Binder substitutions against a Bet v I/Major latex protein domain

The target is a Bet v I/Major latex protein domain-containing protein from Dinophyceae.

Target sequence: MSVRQPNPGYVKESAVINAPLEAIWSMIAPMTFKFCSNIAQSKKNEDDSSTLGQYTIAYTDNTVQTVRMTSMSEGHSDKRSVGFELVQSEPAVSYTSVMHLITLTAVTHTQGGPQTFVEYSSDFSTDADTEAIQDSKYKKIEFFQDLQKAVA

Starting minibinder sequence: GSERPLTELDEIALRNMEPARRELLAIVAEAARTGEYVEAKPYFDYGFKRVKRNPVLYERFGPEFERIKRYLEAQ

Every structure and binding outcome here is computed, not measured.

What happens with glutamate in place of Pro42 and arginine in place of Lys49, both in the binder's second helix? The mutant outperforms the start in silico and becomes the working design. Glu42 packs against the target's Tyr138 as proline did, adding a hydrogen bond to it and a salt bridge to Lys137. Arg49 keeps lysine's salt bridges to the target's Glu131 and Asp135 and also rests against Glu131. Either substitution could be responsible.

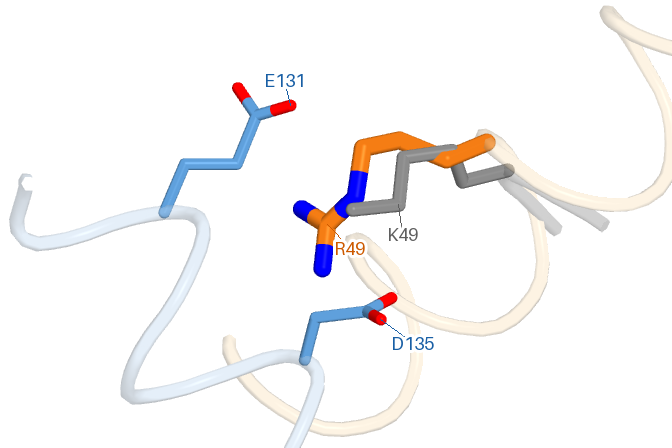
Arginine in place of Lys49 near Glu131 and Asp135, with the old side chain gray, the new one orange and target residues blue. In every panel, a dashed line is a polar contact in that particular model; some don't hold up in repeat predictions, and the text doesn't count them.

Does glycine in place of Glu3 matter? The mutant ties with the working design in silico and is set aside. Neither residue makes steady contact with the target from this loop.

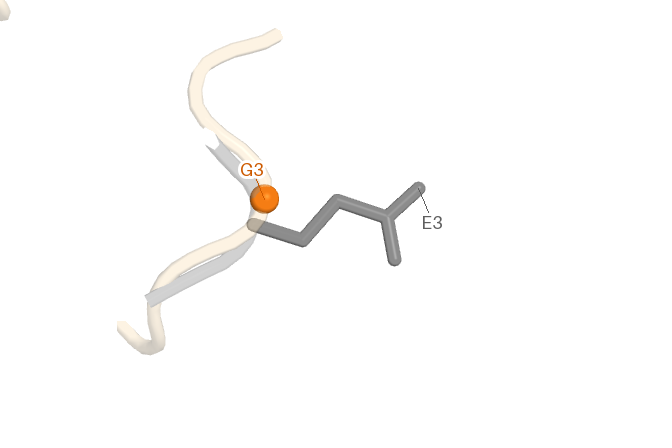
Glycine in place of Glu3, with no target residue close enough to draw.

How about phenylalanine in place of Ile12, in the first helix, with glutamine in place of Glu42? This mutant underperforms badly in silico, with no reliable binding arrangement. Ile12 lay against the target's Ala40, where a ring may be too bulky, and neutral glutamine cannot reproduce the salt bridge to Lys137.

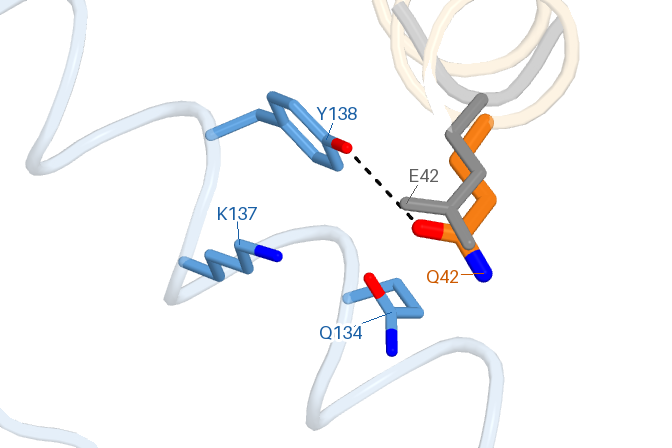
Glutamine in place of Glu42, with the target's Gln134, Lys137 and Tyr138.

And valine in place of Glu42, alone? The mutant underperforms by a wide margin in silico. Valine still touches the target's Tyr138 but loses the hydrogen bond and the Lys137 salt bridge, suggesting that this site rewards polar interactions as well as packing.

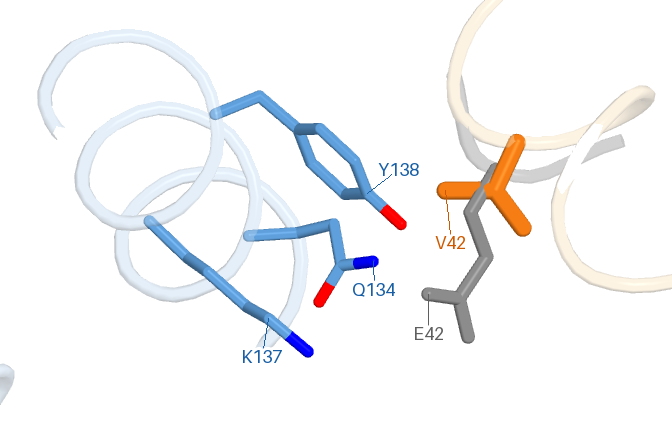
Valine in place of Glu42, with the target's Gln134, Lys137 and Tyr138.

What follows from tyrosine in place of Arg49 and asparagine in place of Pro55, in the third helix? In silico the pair underperforms severely, leaving the binder's placement uncertain. Tyrosine lacks the charge that paired with the target's Glu131 and Asp135. Pro55 only grazed the target's Asn62, but its rigidity may matter too.

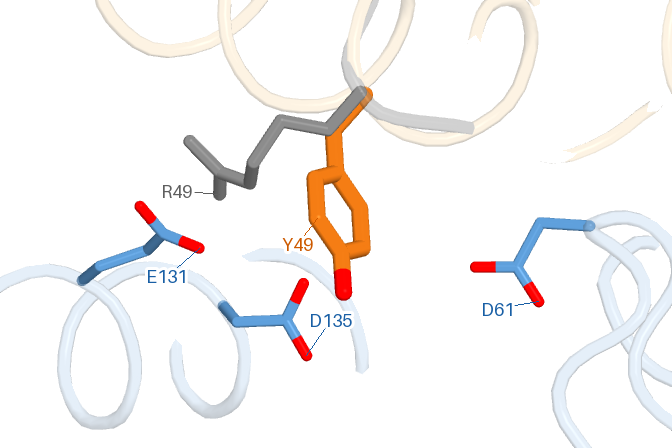
Tyrosine in place of Arg49, overlaid on the earlier pose, with the target's Asp61, Glu131 and Asp135.

What about alanine in place of Asn16, in the first helix, with lysine in place of Arg49? The mutant underperforms in silico. Alanine still touches the target's Ser37 but cannot hydrogen-bond to its backbone as asparagine did. Lysine keeps the salt bridge to the target's Asp135 and loses Glu131. Either loss could contribute.

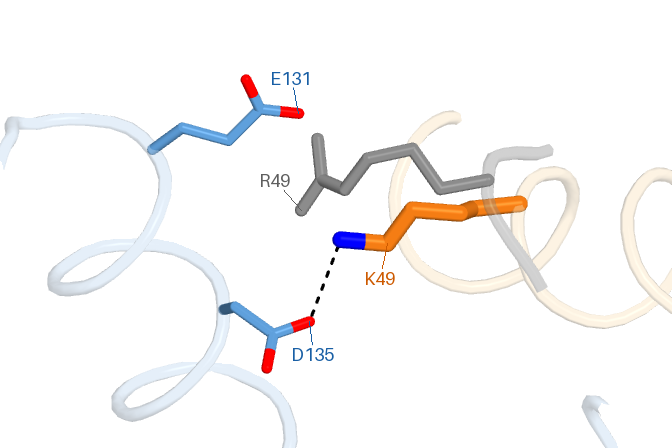
Lysine in place of Arg49, with the target's Glu131 and Asp135.

What does valine in place of Ile68, in the third helix, do? This mutant outperforms the working design in silico and replaces it. Neither side chain steadily touches the target, so direct contact cannot explain the gain. Elsewhere, the binder's Glu23 and Glu39 form salt bridges with the target's Lys149 and Lys137, respectively, perhaps reflecting a subtle shift of the helices.

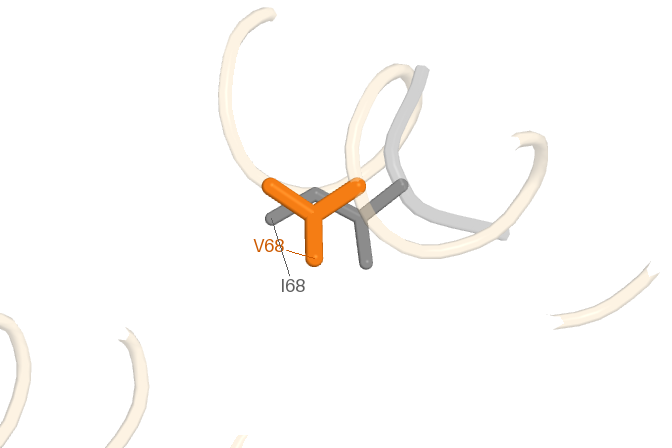
Valine in place of Ile68, with no target residue close enough to draw.

How does histidine in place of Asn54 fare alongside phenylalanine in place of Pro55? The mutant underperforms heavily in silico and has no convincing docked position. From its loop, Asn54 hydrogen-bonded to the backbone of the target's Thr60 and nestled against Asp61 and Asn62. Larger rings may not fit this junction.

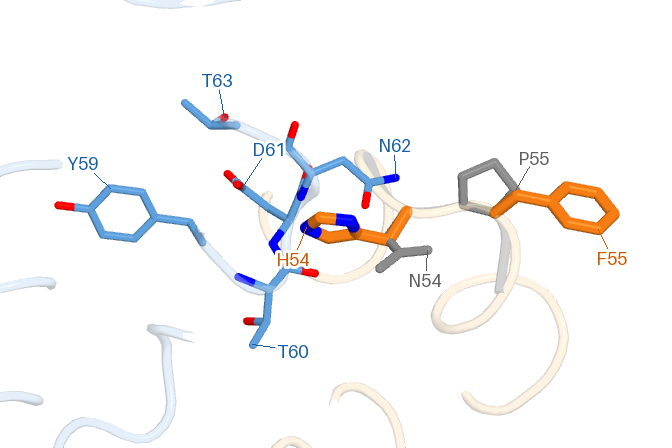
Histidine and phenylalanine in place of Asn54 and Pro55, overlaid on the earlier pose, with the target's Thr60, Asp61 and Asn62.

What comes of glutamate in place of Ala13, in the first helix, and lysine in place of Arg50, in the second? Together they underperform greatly in silico, yielding no dependable complex. Ala13 sat against the target's Thr60, while Arg50 contacted Asn38, Thr60 and Asp61 and formed a salt bridge with Glu142. Glutamate may crowd the first site, and lysine, though positive, lacks arginine's broad, flat tip.

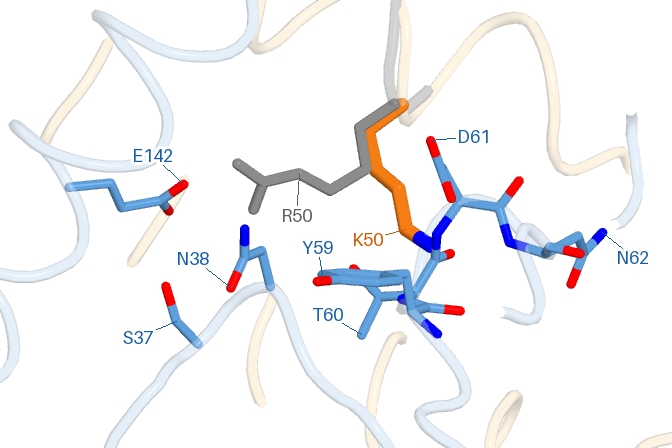
Lysine in place of Arg50, overlaid on the earlier pose, with the target's Asn38, Thr60, Asp61 and Glu142.

What happens with tyrosine in place of Asn16 and glutamate in place of Arg22, also in the first helix? The mutant underperforms sharply in silico. Tyrosine packs against the target's Ser37 and Ile39 but trades asparagine's hydrogen bonds to their backbone for one to the backbone of Lys34. Position 22 has no steady target contact either way, though its charge reversal could also contribute.

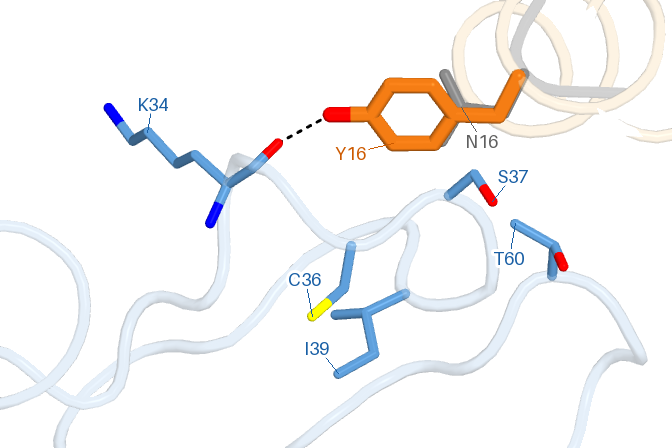
Tyrosine in place of Asn16, with the target's Lys34, Ser37 and Ile39.

How does glycine in place of Glu3 behave with tyrosine in place of Glu39, in the second helix? The mutant outperforms the working design in silico, and both substitutions are carried forward. Position 39 gives up its salt bridge to the target's Lys137 and packs an aromatic ring against Tyr138. Gly3 still has no steady contact and made little difference alone earlier, so tyrosine is the likelier cause.

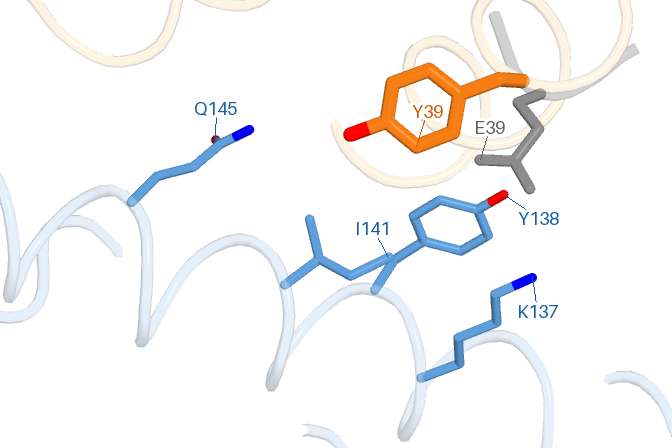
Tyrosine in place of Glu39, with the target's Lys137, Tyr138 and Ile141.

What about glutamine in place of Tyr46, in the second helix, and threonine in place of Arg50? This pair underperforms drastically in silico, with no trustworthy orientation on the target. Tyr46 lay against the target's Tyr138, Lys139 and Glu142 and hydrogen-bonded to Asn38 and Glu142. Glutamine lacks its flat packing surface, while threonine lacks arginine's reach and charge.

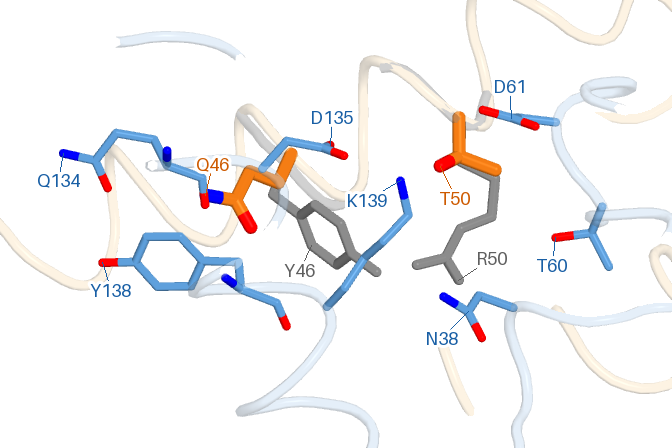
Glutamine and threonine in place of Tyr46 and Arg50, overlaid on the earlier pose, with the target's Asn38, Asp61 and Tyr138.

What is the effect of aspartate in place of Asn54? In silico the mutant underperforms by far and finds no credible binding position. Aspartate is similar in size, but it cannot donate a side-chain hydrogen bond to the backbone of the target's Thr60, and it brings negative charge beside Asp61. Both plausibly hurt.

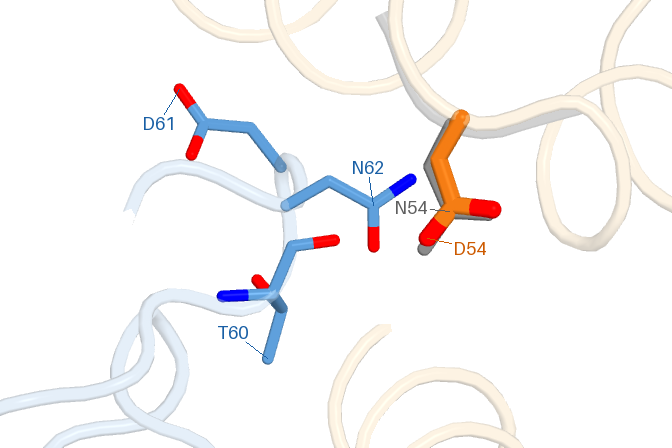
Aspartate in place of Asn54, overlaid on the earlier pose, with the target's Thr60, Asp61 and Asn62.

How do tyrosine in place of Ala13 and threonine in place of Glu23, both in the first helix, fare? The mutant underperforms substantially in silico. Tyrosine keeps contact with the target's Thr60, reaches Ala40 and hydrogen-bonds to Asn62, but the binder's Asn54 stops packing against the target's Asp61. Threonine loses the salt bridge to the target's Lys149 and merely brushes Gln145. Those losses may outweigh the added contacts.

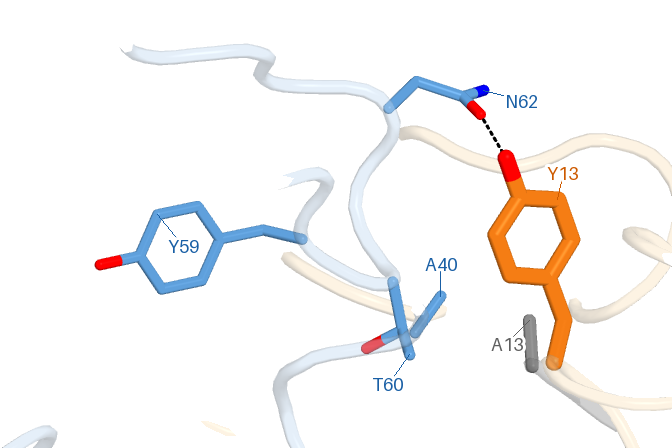
Tyrosine in place of Ala13, with the target's Ala40, Thr60 and Asn62.

What results from threonine in place of Asn16 with tyrosine in place of Arg49? The mutant underperforms severely in silico, and its position is unresolved. Threonine may not reach the backbone of the target's Ser37 and Ile39, and tyrosine forfeits the salt bridge to Asp135.

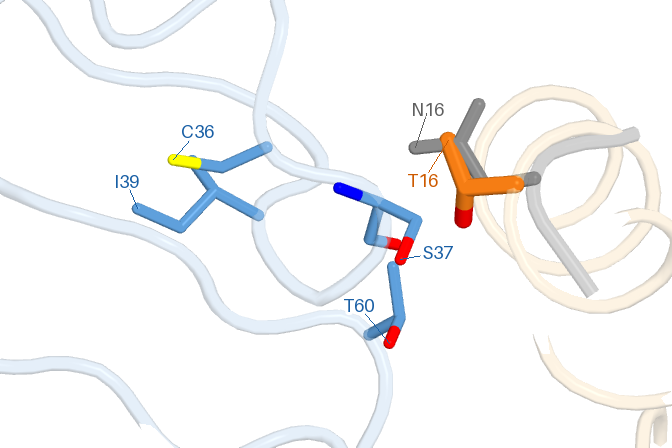
Threonine in place of Asn16, overlaid on the earlier pose, with the target's Ser37 and Ile39.

And asparagine in place of Arg50, alone? This mutant underperforms heavily in silico, with no reliable docking. A short, neutral side chain probably cannot span the target's Thr60 loop and Glu142 as arginine did. Since lysine and threonine also fared poorly, albeit with other substitutions, both shape and charge may count.

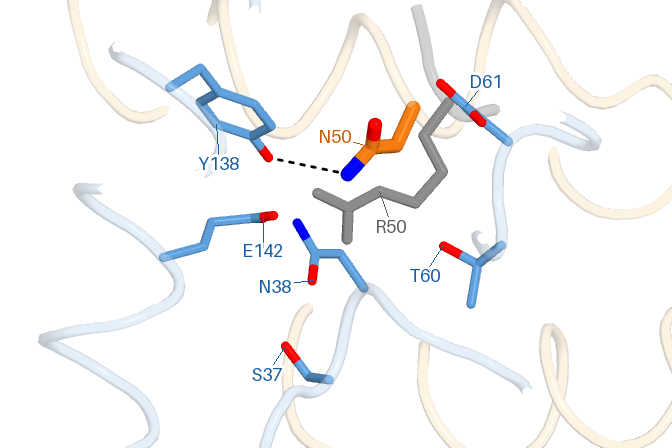
Asparagine in place of Arg50, with the target's Asn38, Thr60, Asp61 and Glu142.

What does tryptophan in place of Asn16 do? The mutant underperforms in silico. The ring spreads over the target's Phe35, Cys36 and Ser37, but the backbone hydrogen bonds to Ser37 and Ile39 disappear. Extra packing apparently does not compensate.

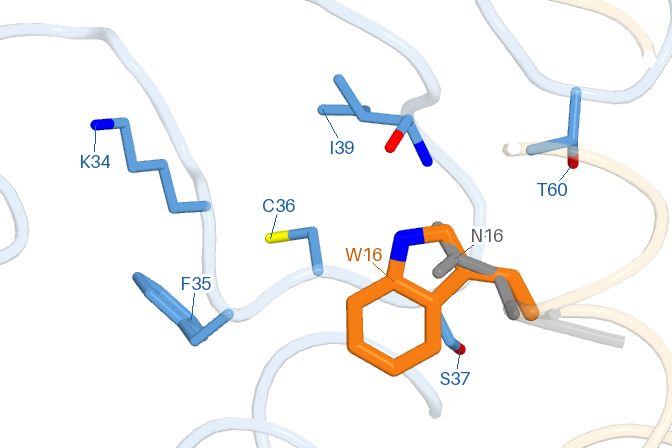
Tryptophan in place of Asn16, with the target's Phe35, Cys36, Ser37 and Ile39.

What about glutamine in place of Ala13 and leucine in place of Arg49? The pair underperforms badly in silico, giving no believable complex. Glutamine adds bulk beside the target's Thr60, and leucine offers no charge to Asp135. Their effects cannot be separated.

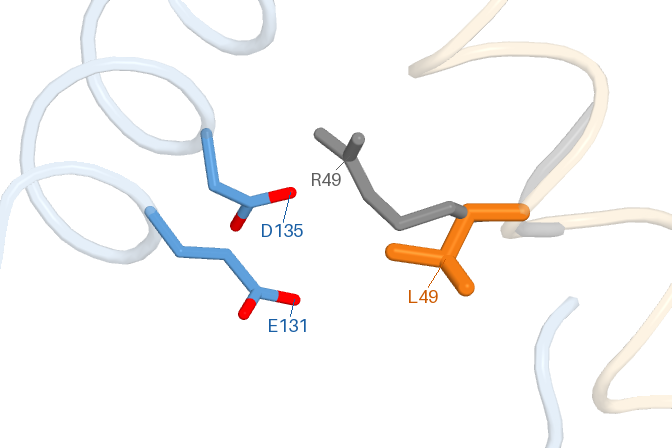
Leucine in place of Arg49, overlaid on the earlier pose, with the target's Glu131 and Asp135.

The best design overall carries Gly3, Tyr39, Glu42, Arg49 and Val68. It far outperforms the start in silico and has a confidently predicted interface.

Final sequence: GSGRPLTELDEIALRNMEPARRELLAIVAEAARTGEYVYAKEYFDYGFRRVKRNPVLYERFGPEFERVKRYLEAQ

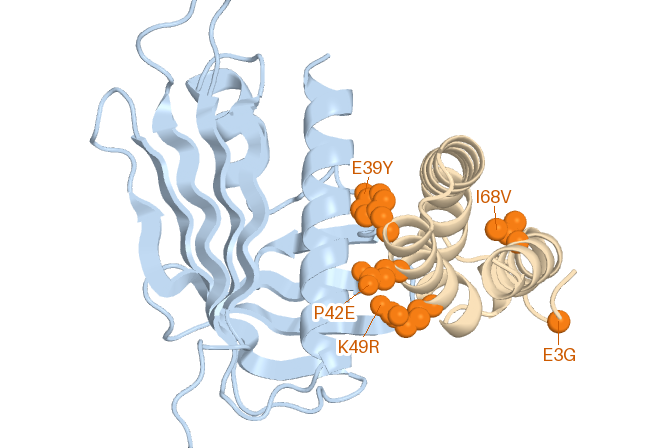
The final complex, with the target pale blue, the binder pale orange and side chains that differ from the start as orange spheres.

Against this target, the predictions favor aromatic binder residues at 39, 43 and 46 around the target's Tyr138, with Glu42 hydrogen-bonding to it. They favor positive side chains facing the acidic patch: the binder's Arg49, Arg50 and Arg53 pair with the target's Asp135, Glu142 and Asp61, respectively. Binder asparagines at 16 and 54 suit the backbone of the target's loops. Along the first helix, the binder's Leu9, Ile12 and small Ala13 pack against the target's Gln41, Ala40 and Thr60, while Glu23 meets Lys149, although none was varied alone. Away from the interface, valine is preferred to isoleucine at binder position 68.

The clearest predicted penalties in the binder come from valine at 42, a short neutral residue at 50, negative charge at 54 and a bulky ring at 16. Paired substitutions also caution, less conclusively, against enlarging Ala13 or removing the charge at 49.